# Fitting a nanobody to a bacterial acylphosphatase

How can a binder cover greasy aromatic side chains while satisfying the charges and backbone groups beside them? That is the problem at this site on an acylphosphatase from candidate-phyla bacteria, approached here with a nanobody. All structures and binding outcomes below are computed rather than measured.

Target: MKRITLVITGLVQGVNFRWRAQEEAEKLGLAGYVRNMPDGTVELVAEGAEDQLNALKEWCCRGPRHANVDRCEEKWVRIDEKSFDSFDIRY

Starting nanobody: QVQLQESGGGTVQPGGSLKLSCSAAPERTFRILDLGWFRQAPGQEREFVAGISWKNGRAYYADSVKGRFTISRDNAMNAVYLQMNSVKAEDTAVYYCAAIALNLDPDYPTDNDYWGQGTQVTVSS

Co-folded model of the target and the binder:
Amino acid sequence: MKRITLVITGLVQGVNFRWRAQEEAEKLGLAGYVRNMPDGTVELVAEGAEDQLNALKEWCCRGPRHANVDRCEEKWVRIDEKSFDSFDIRY
Amino acid sequence: QVQLQESGGGTVQPGGSLKLSCSAAPERTFRILDLGWFRQAPGQEREFVAGISWKNGRAYYADSVKGRFTISRDNAMNAVYLQMNSVKAEDTAVYYCAAIALNLDPDYPTDNDYWGQGTQVTVSS
Repeated sequence: MKRITLVITGLVQGVNFRWRAQEEAEKLGLAGYVRNMPDGTVELVAEGAEDQLNALKEWCCRGPRHANVDRCEEKWVRIDEKSFDSFDIRY
Repeated sequence: QVQLQESGGGTVQPGGSLKLSCSAAPERTFRILDLGWFRQAPGQEREFVAGISWKNGRAYYADSVKGRFTISRDNAMNAVYLQMNSVKAEDTAVYYCAAIALNLDPDYPTDNDYWGQGTQVTVSS
């Protein structure tokens, strides 16, 4: 089981990114959160199977219809136990 | 647009309790995703206090208030509450209600943060 952290840079806030990311993560059976950062980026953390995490990453790095993703930074950590039981939009 | 109105601020002694209220009035095309509370003391950045997911009712808190503050909601009244117990001098701040809301405009769906005007909480002996 792994955790991915994504930091997505570009025209990514105010473009429905958080809600669409929640939808996608729930379809993939992933738990975690997504939030808008004060510096204009979107941070996403997800936990689950590596194949599903890669699918979520690929979606996030493309972004929803009205977004423009300039950079998508990823960080992976192997984990023994889940920290989340749902995928939530946070502050 | 989503209009937010706070109430319940005032002066309270250290160790006392206070309950803040916020009512949300979203326009027809808006859906609330999360309601919460932030605060700002003079000379400080605005900081997160507590939030509650509108989808599943899950509450979450800043470490500085965990165990002392409780956020709750009333879906029928579109309201969120912050029960502040065991208050400390460092809790003195303007408290802002905040919303994360989705505009359901099919041409330009957006998700934005909305803020109230704030209510002053003063902890003084």

Numbering is sequential along each chain, without an antibody scheme. Each step makes its swaps in the baseline, the best nanobody so far.

## Step 1: Gly36 to Arg, Ala99 to Trp

Gly36 in CDR1 forms a backbone hydrogen bond with target Tyr91, which Ala99 in CDR3 only grazes. What happens with Arg and Trp here?

Result: The pair is predicted to destabilize the complex, and no reliable pose emerges. Either large side chain could crowd the space around Tyr91.

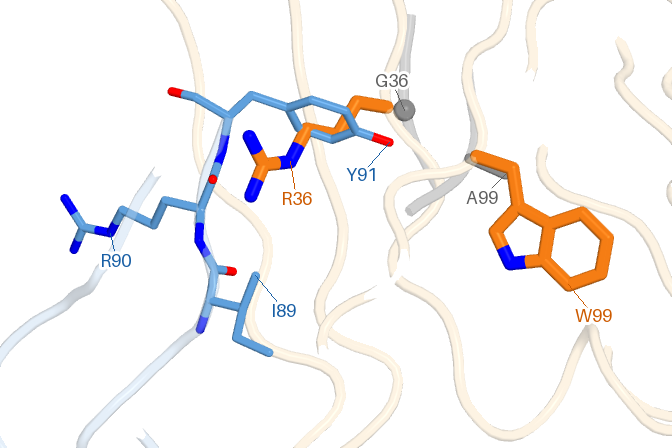
Gly36 to Arg and Ala99 to Trp, overlaid on the baseline pose near target Ile89, Arg90 and Tyr91, with old side chains gray, new ones orange and target residues blue. The close-ups each come from a single predicted structure, whose polar contacts are dashed; the description keeps to bonds found in a majority of the models.

## Step 2: Pro109 to Ala

Pro109 in CDR3 brushes target Val15, Asn16 and His66. Can Ala replace it?

Result: The swap is predicted to destabilize the complex, leaving its arrangement uncertain. Ala may give up proline's rigidity without offering an interaction in return.

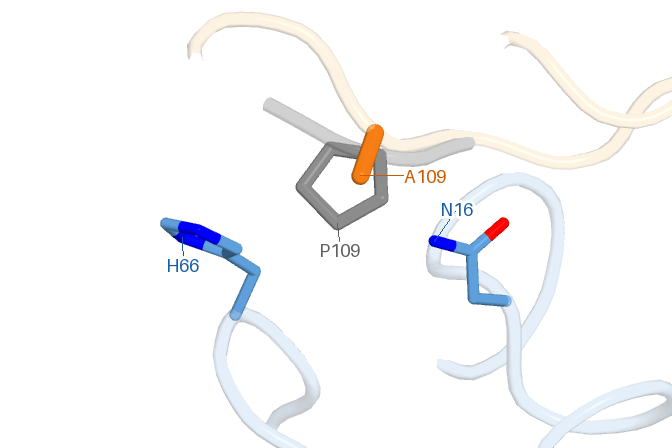
Pro109 to Ala near target Asn16 and His66.

## Step 3: Ile100 to Thr

Ile100 in CDR3 rests against target Arg18, Ile89 and Tyr91. How does Thr, also branched, compare?

Result: Thr is predicted to destabilize the complex, with no dependable pose. Smaller and more polar, it probably covers this nonpolar patch poorly.

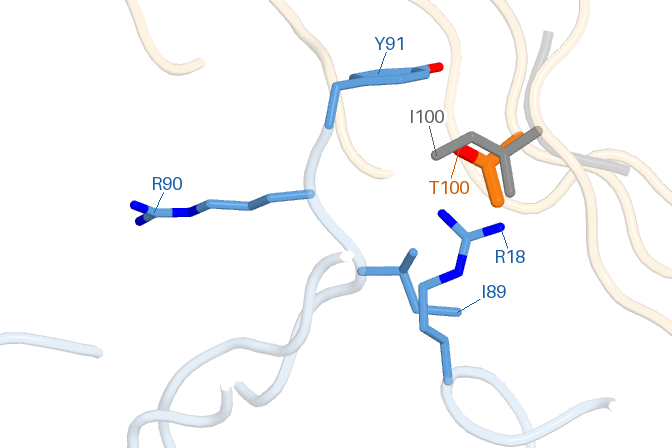
Ile100 to Thr near target Arg18, Ile89, Arg90 and Tyr91.

## Step 4: Ile100 to Asp, Asp113 to Ile

Ile100 packs beside target Arg18, while Asp113, also in CDR3, forms a salt bridge with it. Can they trade side chains?

Result: The exchange is predicted to destabilize the complex, and the pose is unresolved. Charge in a greasy patch or the missing bridge could be responsible.

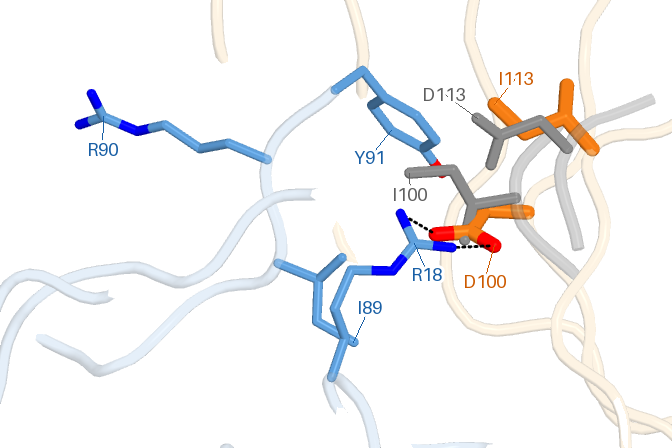
Ile100 to Asp and Asp113 to Ile near target Arg18, Ile89, Arg90 and Tyr91.

## Step 5: Ala99 to Leu

Ala99 makes only glancing contact with target Tyr91. What does Leu do here?

Result: Leu is predicted to destabilize the complex and yields no reliable pose. Together with step 1, this suggests little room at position 99.

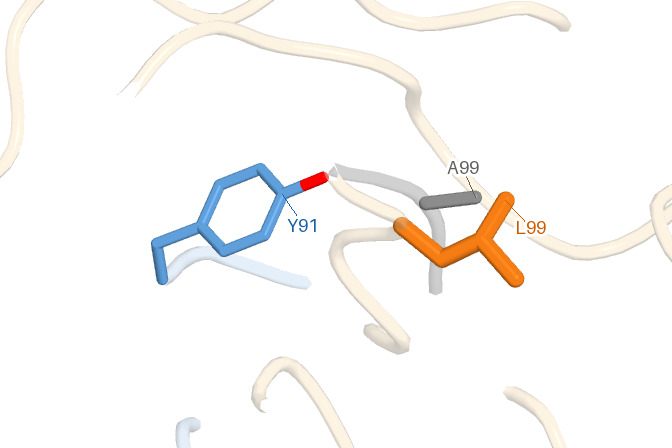
Ala99 to Leu, overlaid on the baseline pose near target Tyr91.

## Step 6: Leu35 to Tyr, Thr110 to Leu

Leu35 in CDR1 grazes target Tyr91, and Thr110 in CDR3 lies against target Gly14. What follows when both grow?

Result: Together they are predicted to destabilize the complex. Without a trustworthy pose, the cause remains unclear.

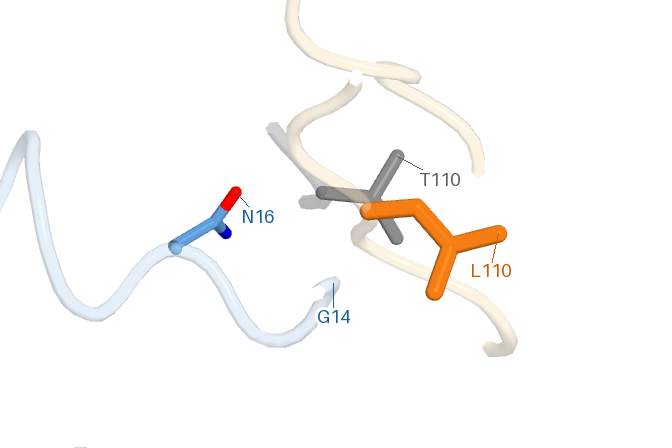
Thr110 to Leu near target Gly14 and Asn16.

## Step 7: Leu35 to Phe

Leu35 sits at the fringe of target Tyr91. Does Phe change matters?

Result: Predicted stability is about the same, so the baseline keeps Leu. Phe also just skims Tyr91, whose hydrogen bonding shifts from the nanobody's backbone at Asp34 to that at Ala99 and Ile100. An aromatic ring alone therefore seems unlikely to explain step 6.

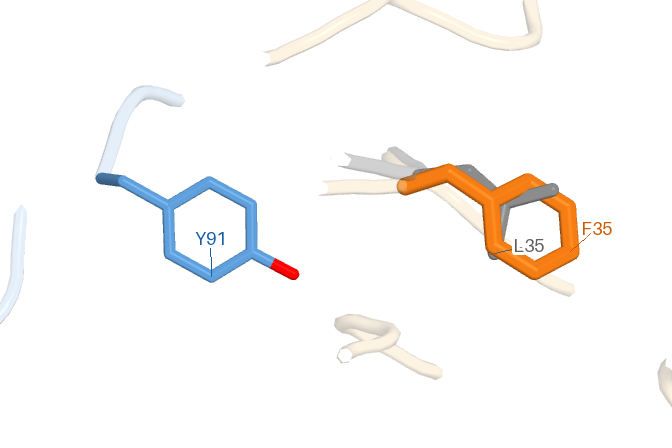
Leu35 to Phe near target Tyr91.

## Step 8: Asp111 to Ser

Asp111 in CDR3 hydrogen-bonds to the target backbone at Val15, Asn16 and Arg18, and forms a salt bridge with Arg18. Can Ser substitute?

Result: Ser is predicted to destabilize the complex, leaving no clear pose. A neutral hydroxyl probably cannot match a carboxylate that accepts several hydrogen bonds while balancing a positive charge.

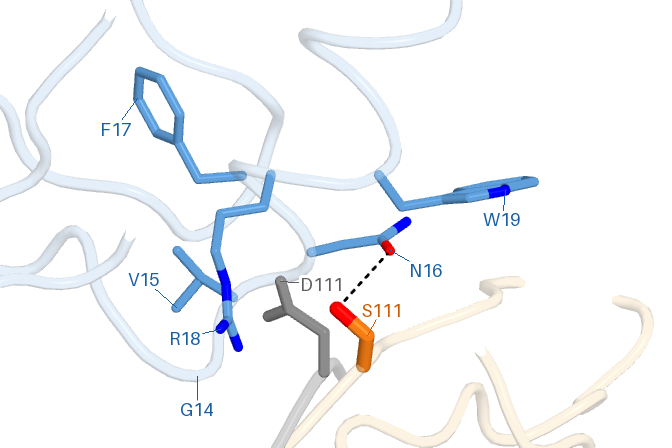
Asp111 to Ser beside target residues Gly14 through Trp19.

## Step 9: Ala99 to Ile, Asp113 to Asn

Ala99 borders target Tyr91, and Asp113 pairs with target Arg18. How do Ile and Asn fare?

Result: These swaps are predicted to destabilize the complex, and placement is uncertain. Crowding at 99, lost charge at 113 or both would fit the earlier steps.

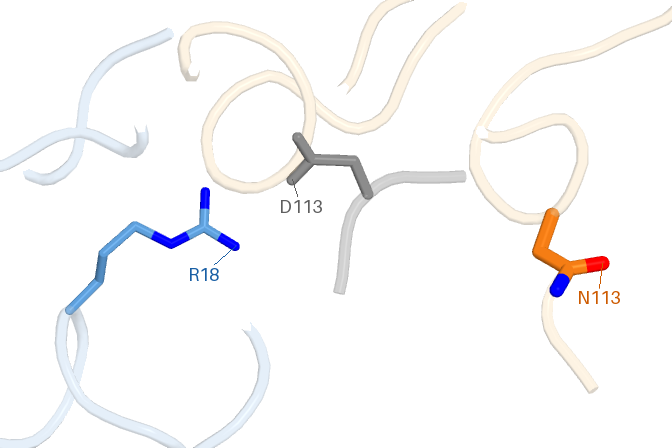
Asp113 to Asn, overlaid on the baseline pose near target Arg18.

## Step 10: Gly51 to Asp

Gly51 in CDR2 has no consistent target contact. What does adding an acidic side chain do?

Result: Asp is predicted to stabilize the complex greatly and joins the baseline. It packs against target Tyr91 and hydrogen-bonds to its backbone, plausibly filling unused space.

Other nanobody contacts shift: Leu33 reaches target Ile89, and Tyr60 leaves Tyr91 and engages target Asp88. Asp34 and Ala98 lose their backbone hydrogen bonds to Tyr91.

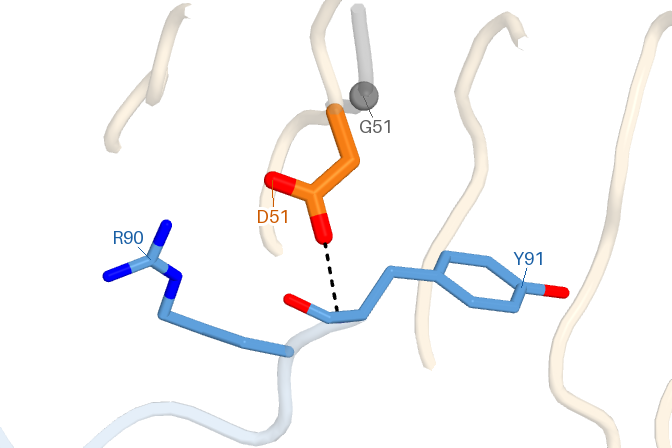
Gly51 to Asp near target Arg90 and Tyr91.

## Step 11: Tyr60 to Gln, Asp111 to Gln

Tyr60 in CDR2 hydrogen-bonds to target Asp88 and lies against Arg90. Asp111 engages the target's Gly14 to Asn16 backbone and Arg18. Can Gln serve at both positions?

Result: The pair is predicted to destabilize the complex severely, with no credible pose. Losing Asp111's charge echoes step 8, though losing the ring may also matter.

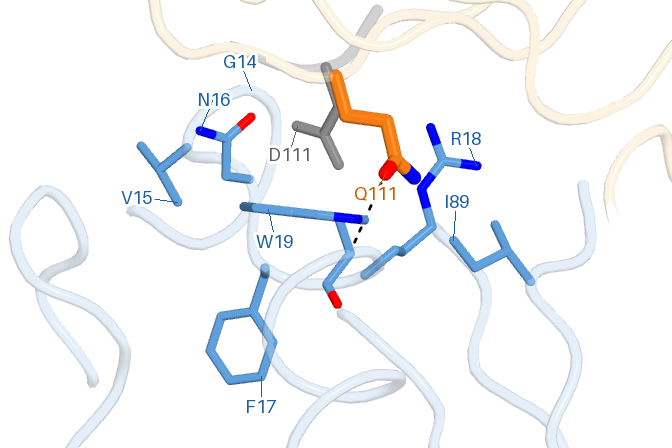
Asp111 to Gln near target Gly14 through Trp19 and Ile89.

## Step 12: Leu102 to Asn

Leu102 in CDR3 now packs against target Asn16 and Trp19. What happens when it becomes polar Asn?

Result: Asn is predicted to stabilize the complex and is carried forward. It hydrogen-bonds to target Asn16, suggesting that this amide prefers a polar partner. Meanwhile, nanobody Pro109 takes over contact with target His66 from Asp107 and Tyr108, and Tyr60 stops packing against target Asp88.

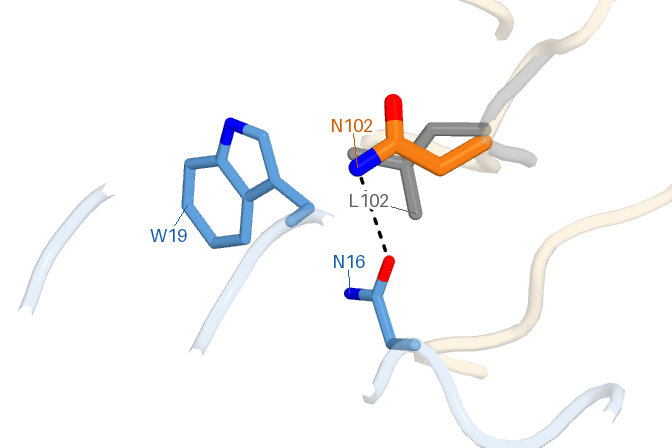
Leu102 to Asn near target Asn16 and Trp19.

## Step 13: Tyr60 to Trp, Pro109 to Asn

Tyr60 hydrogen-bonds to target Asp88 and touches Arg90, while Pro109 rests on target Asn16 and His66. What do Trp and Asn bring?

Result: The combination is predicted to stabilize the complex, and both enter the baseline. Trp60 gives up the hydrogen bond but spreads over target Tyr33, Phe84 and Arg90. Asn109 stays against His66 and hydrogen-bonds to Asn16, which Ala's side chain could not do in step 2. Either swap may supply the gain.

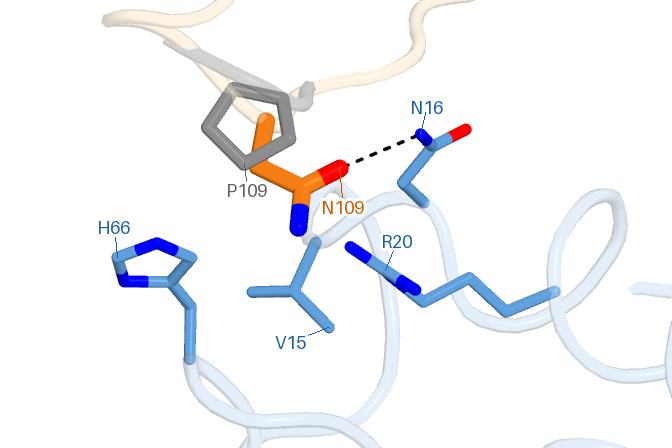
Pro109 to Asn near target Val15, Asn16, Arg20 and His66.

## Step 14: Leu33 to Ile

Leu33 in CDR1 packs against target Trp19 and Ile89. Is its isomer Ile interchangeable?

Result: Ile is predicted to destabilize the complex sharply, although it touches the same residues. In CDR2, Ser53 loses its contacts with target Asp88, while Asn56 and Arg58 gain hydrogen bonds to target Ser86. The different branching may nudge that loop, but the contacts do not readily explain so large an effect.

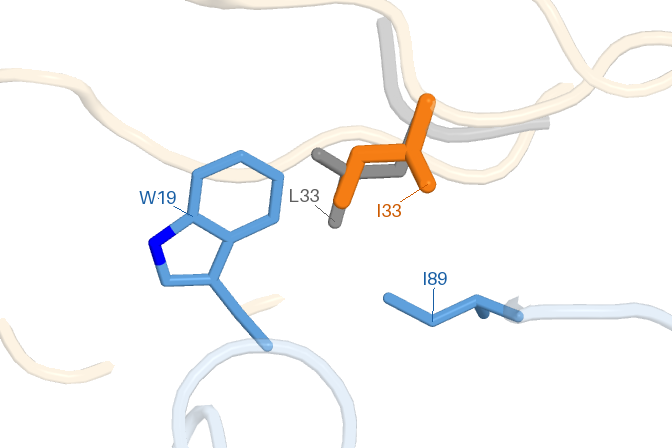
Leu33 to Ile near target Trp19 and Ile89.

## Step 15: Ile100 to Arg, Thr110 to Ser

Ile100 still contacts target Arg18, Ile89 and Tyr91, while Thr110 now only brushes target Gly14 to Asn16. How do Arg and Ser compare?

Result: A large destabilization is predicted, and the pose is unresolved. Arg100 would put positive charge beside target Arg18 and lose nonpolar packing, though Ser110 may contribute.

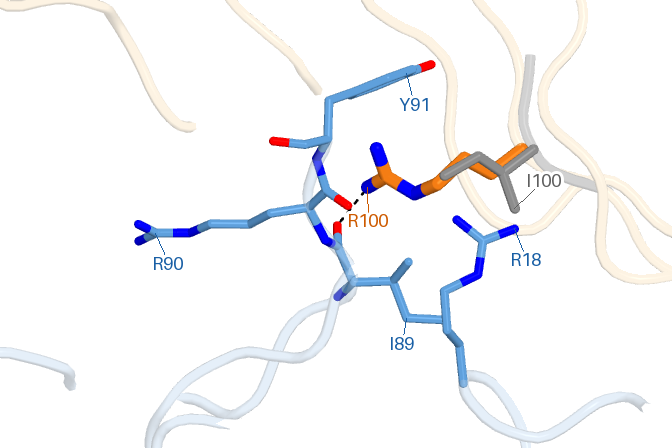
Ile100 to Arg near target Arg18, Ile89, Arg90 and Tyr91.

## Step 16: Ser53 to Glu

Ser53 in CDR2 sits against target Asp88 and hydrogen-bonds to it. What does Glu do here?

Result: Glu is predicted to destabilize the complex strongly, with no reliable pose. Replacing a small hydrogen-bond donor with a longer acid probably brings crowding and repulsion from Asp88.

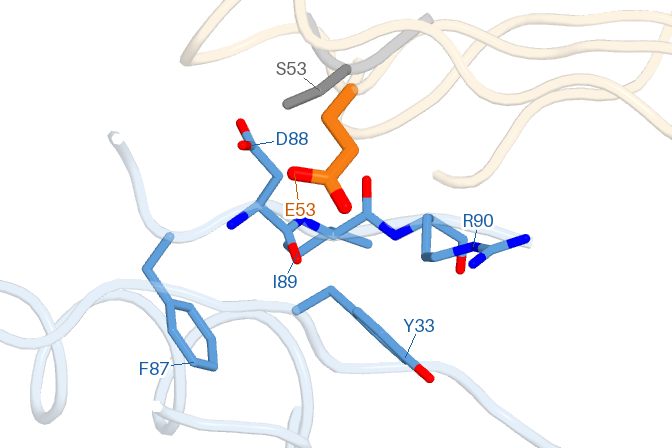
Ser53 to Glu, overlaid on the baseline pose near target Tyr33 and Phe87 through Arg90.

## The resulting nanobody

The best design comes from step 13 and carries Gly51 to Asp, Tyr60 to Trp, Leu102 to Asn and Pro109 to Asn. Its interface is modelled with confidence, and the complex is predicted to be far more stable than at the start.

Final nanobody: QVQLQESGGGTVQPGGSLKLSCSAAPERTFRILDLGWFRQAPGQEREFVADISWKNGRAWYADSVKGRFTISRDNAMNAVYLQMNSVKAEDTAVYYCAAIANNLDPDYNTDNDYWGQGTQVTVSS

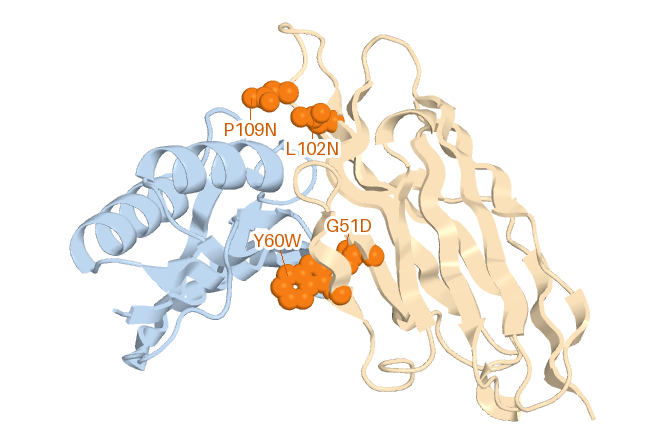
The final complex, with the target pale blue, the nanobody pale orange and side chains that differ from the start as orange spheres.

## What this target wants

Around target Tyr91, the predictions favor a close nonpolar fit from nanobody Phe38, Phe48 and Ile100, with Asp51 bonding to the target backbone. Leu33 covers target Trp19 and Ile89, and Trp60 covers target Tyr33, Phe84 and Arg90.

Elsewhere they favor matched polar groups. Nanobody Asp111 meets the target's Gly14 to Asn16 backbone and, with Asp113, balances target Arg18. Asn102 and Asn109 partner target Asn16, while Ser53 and Asn56 partner target Asp88. Lys55 and Arg58, never varied, face the target acids Glu23, Glu26 and Asp85.

On the nanobody, the predictions argue against bulk at 99, polar or charged side chains at 100, losing the acid at 111, Ile at 33 and Glu at 53. Enlarging Gly36 and removing the charge at 113 also look unfavorable, though neither was tested alone.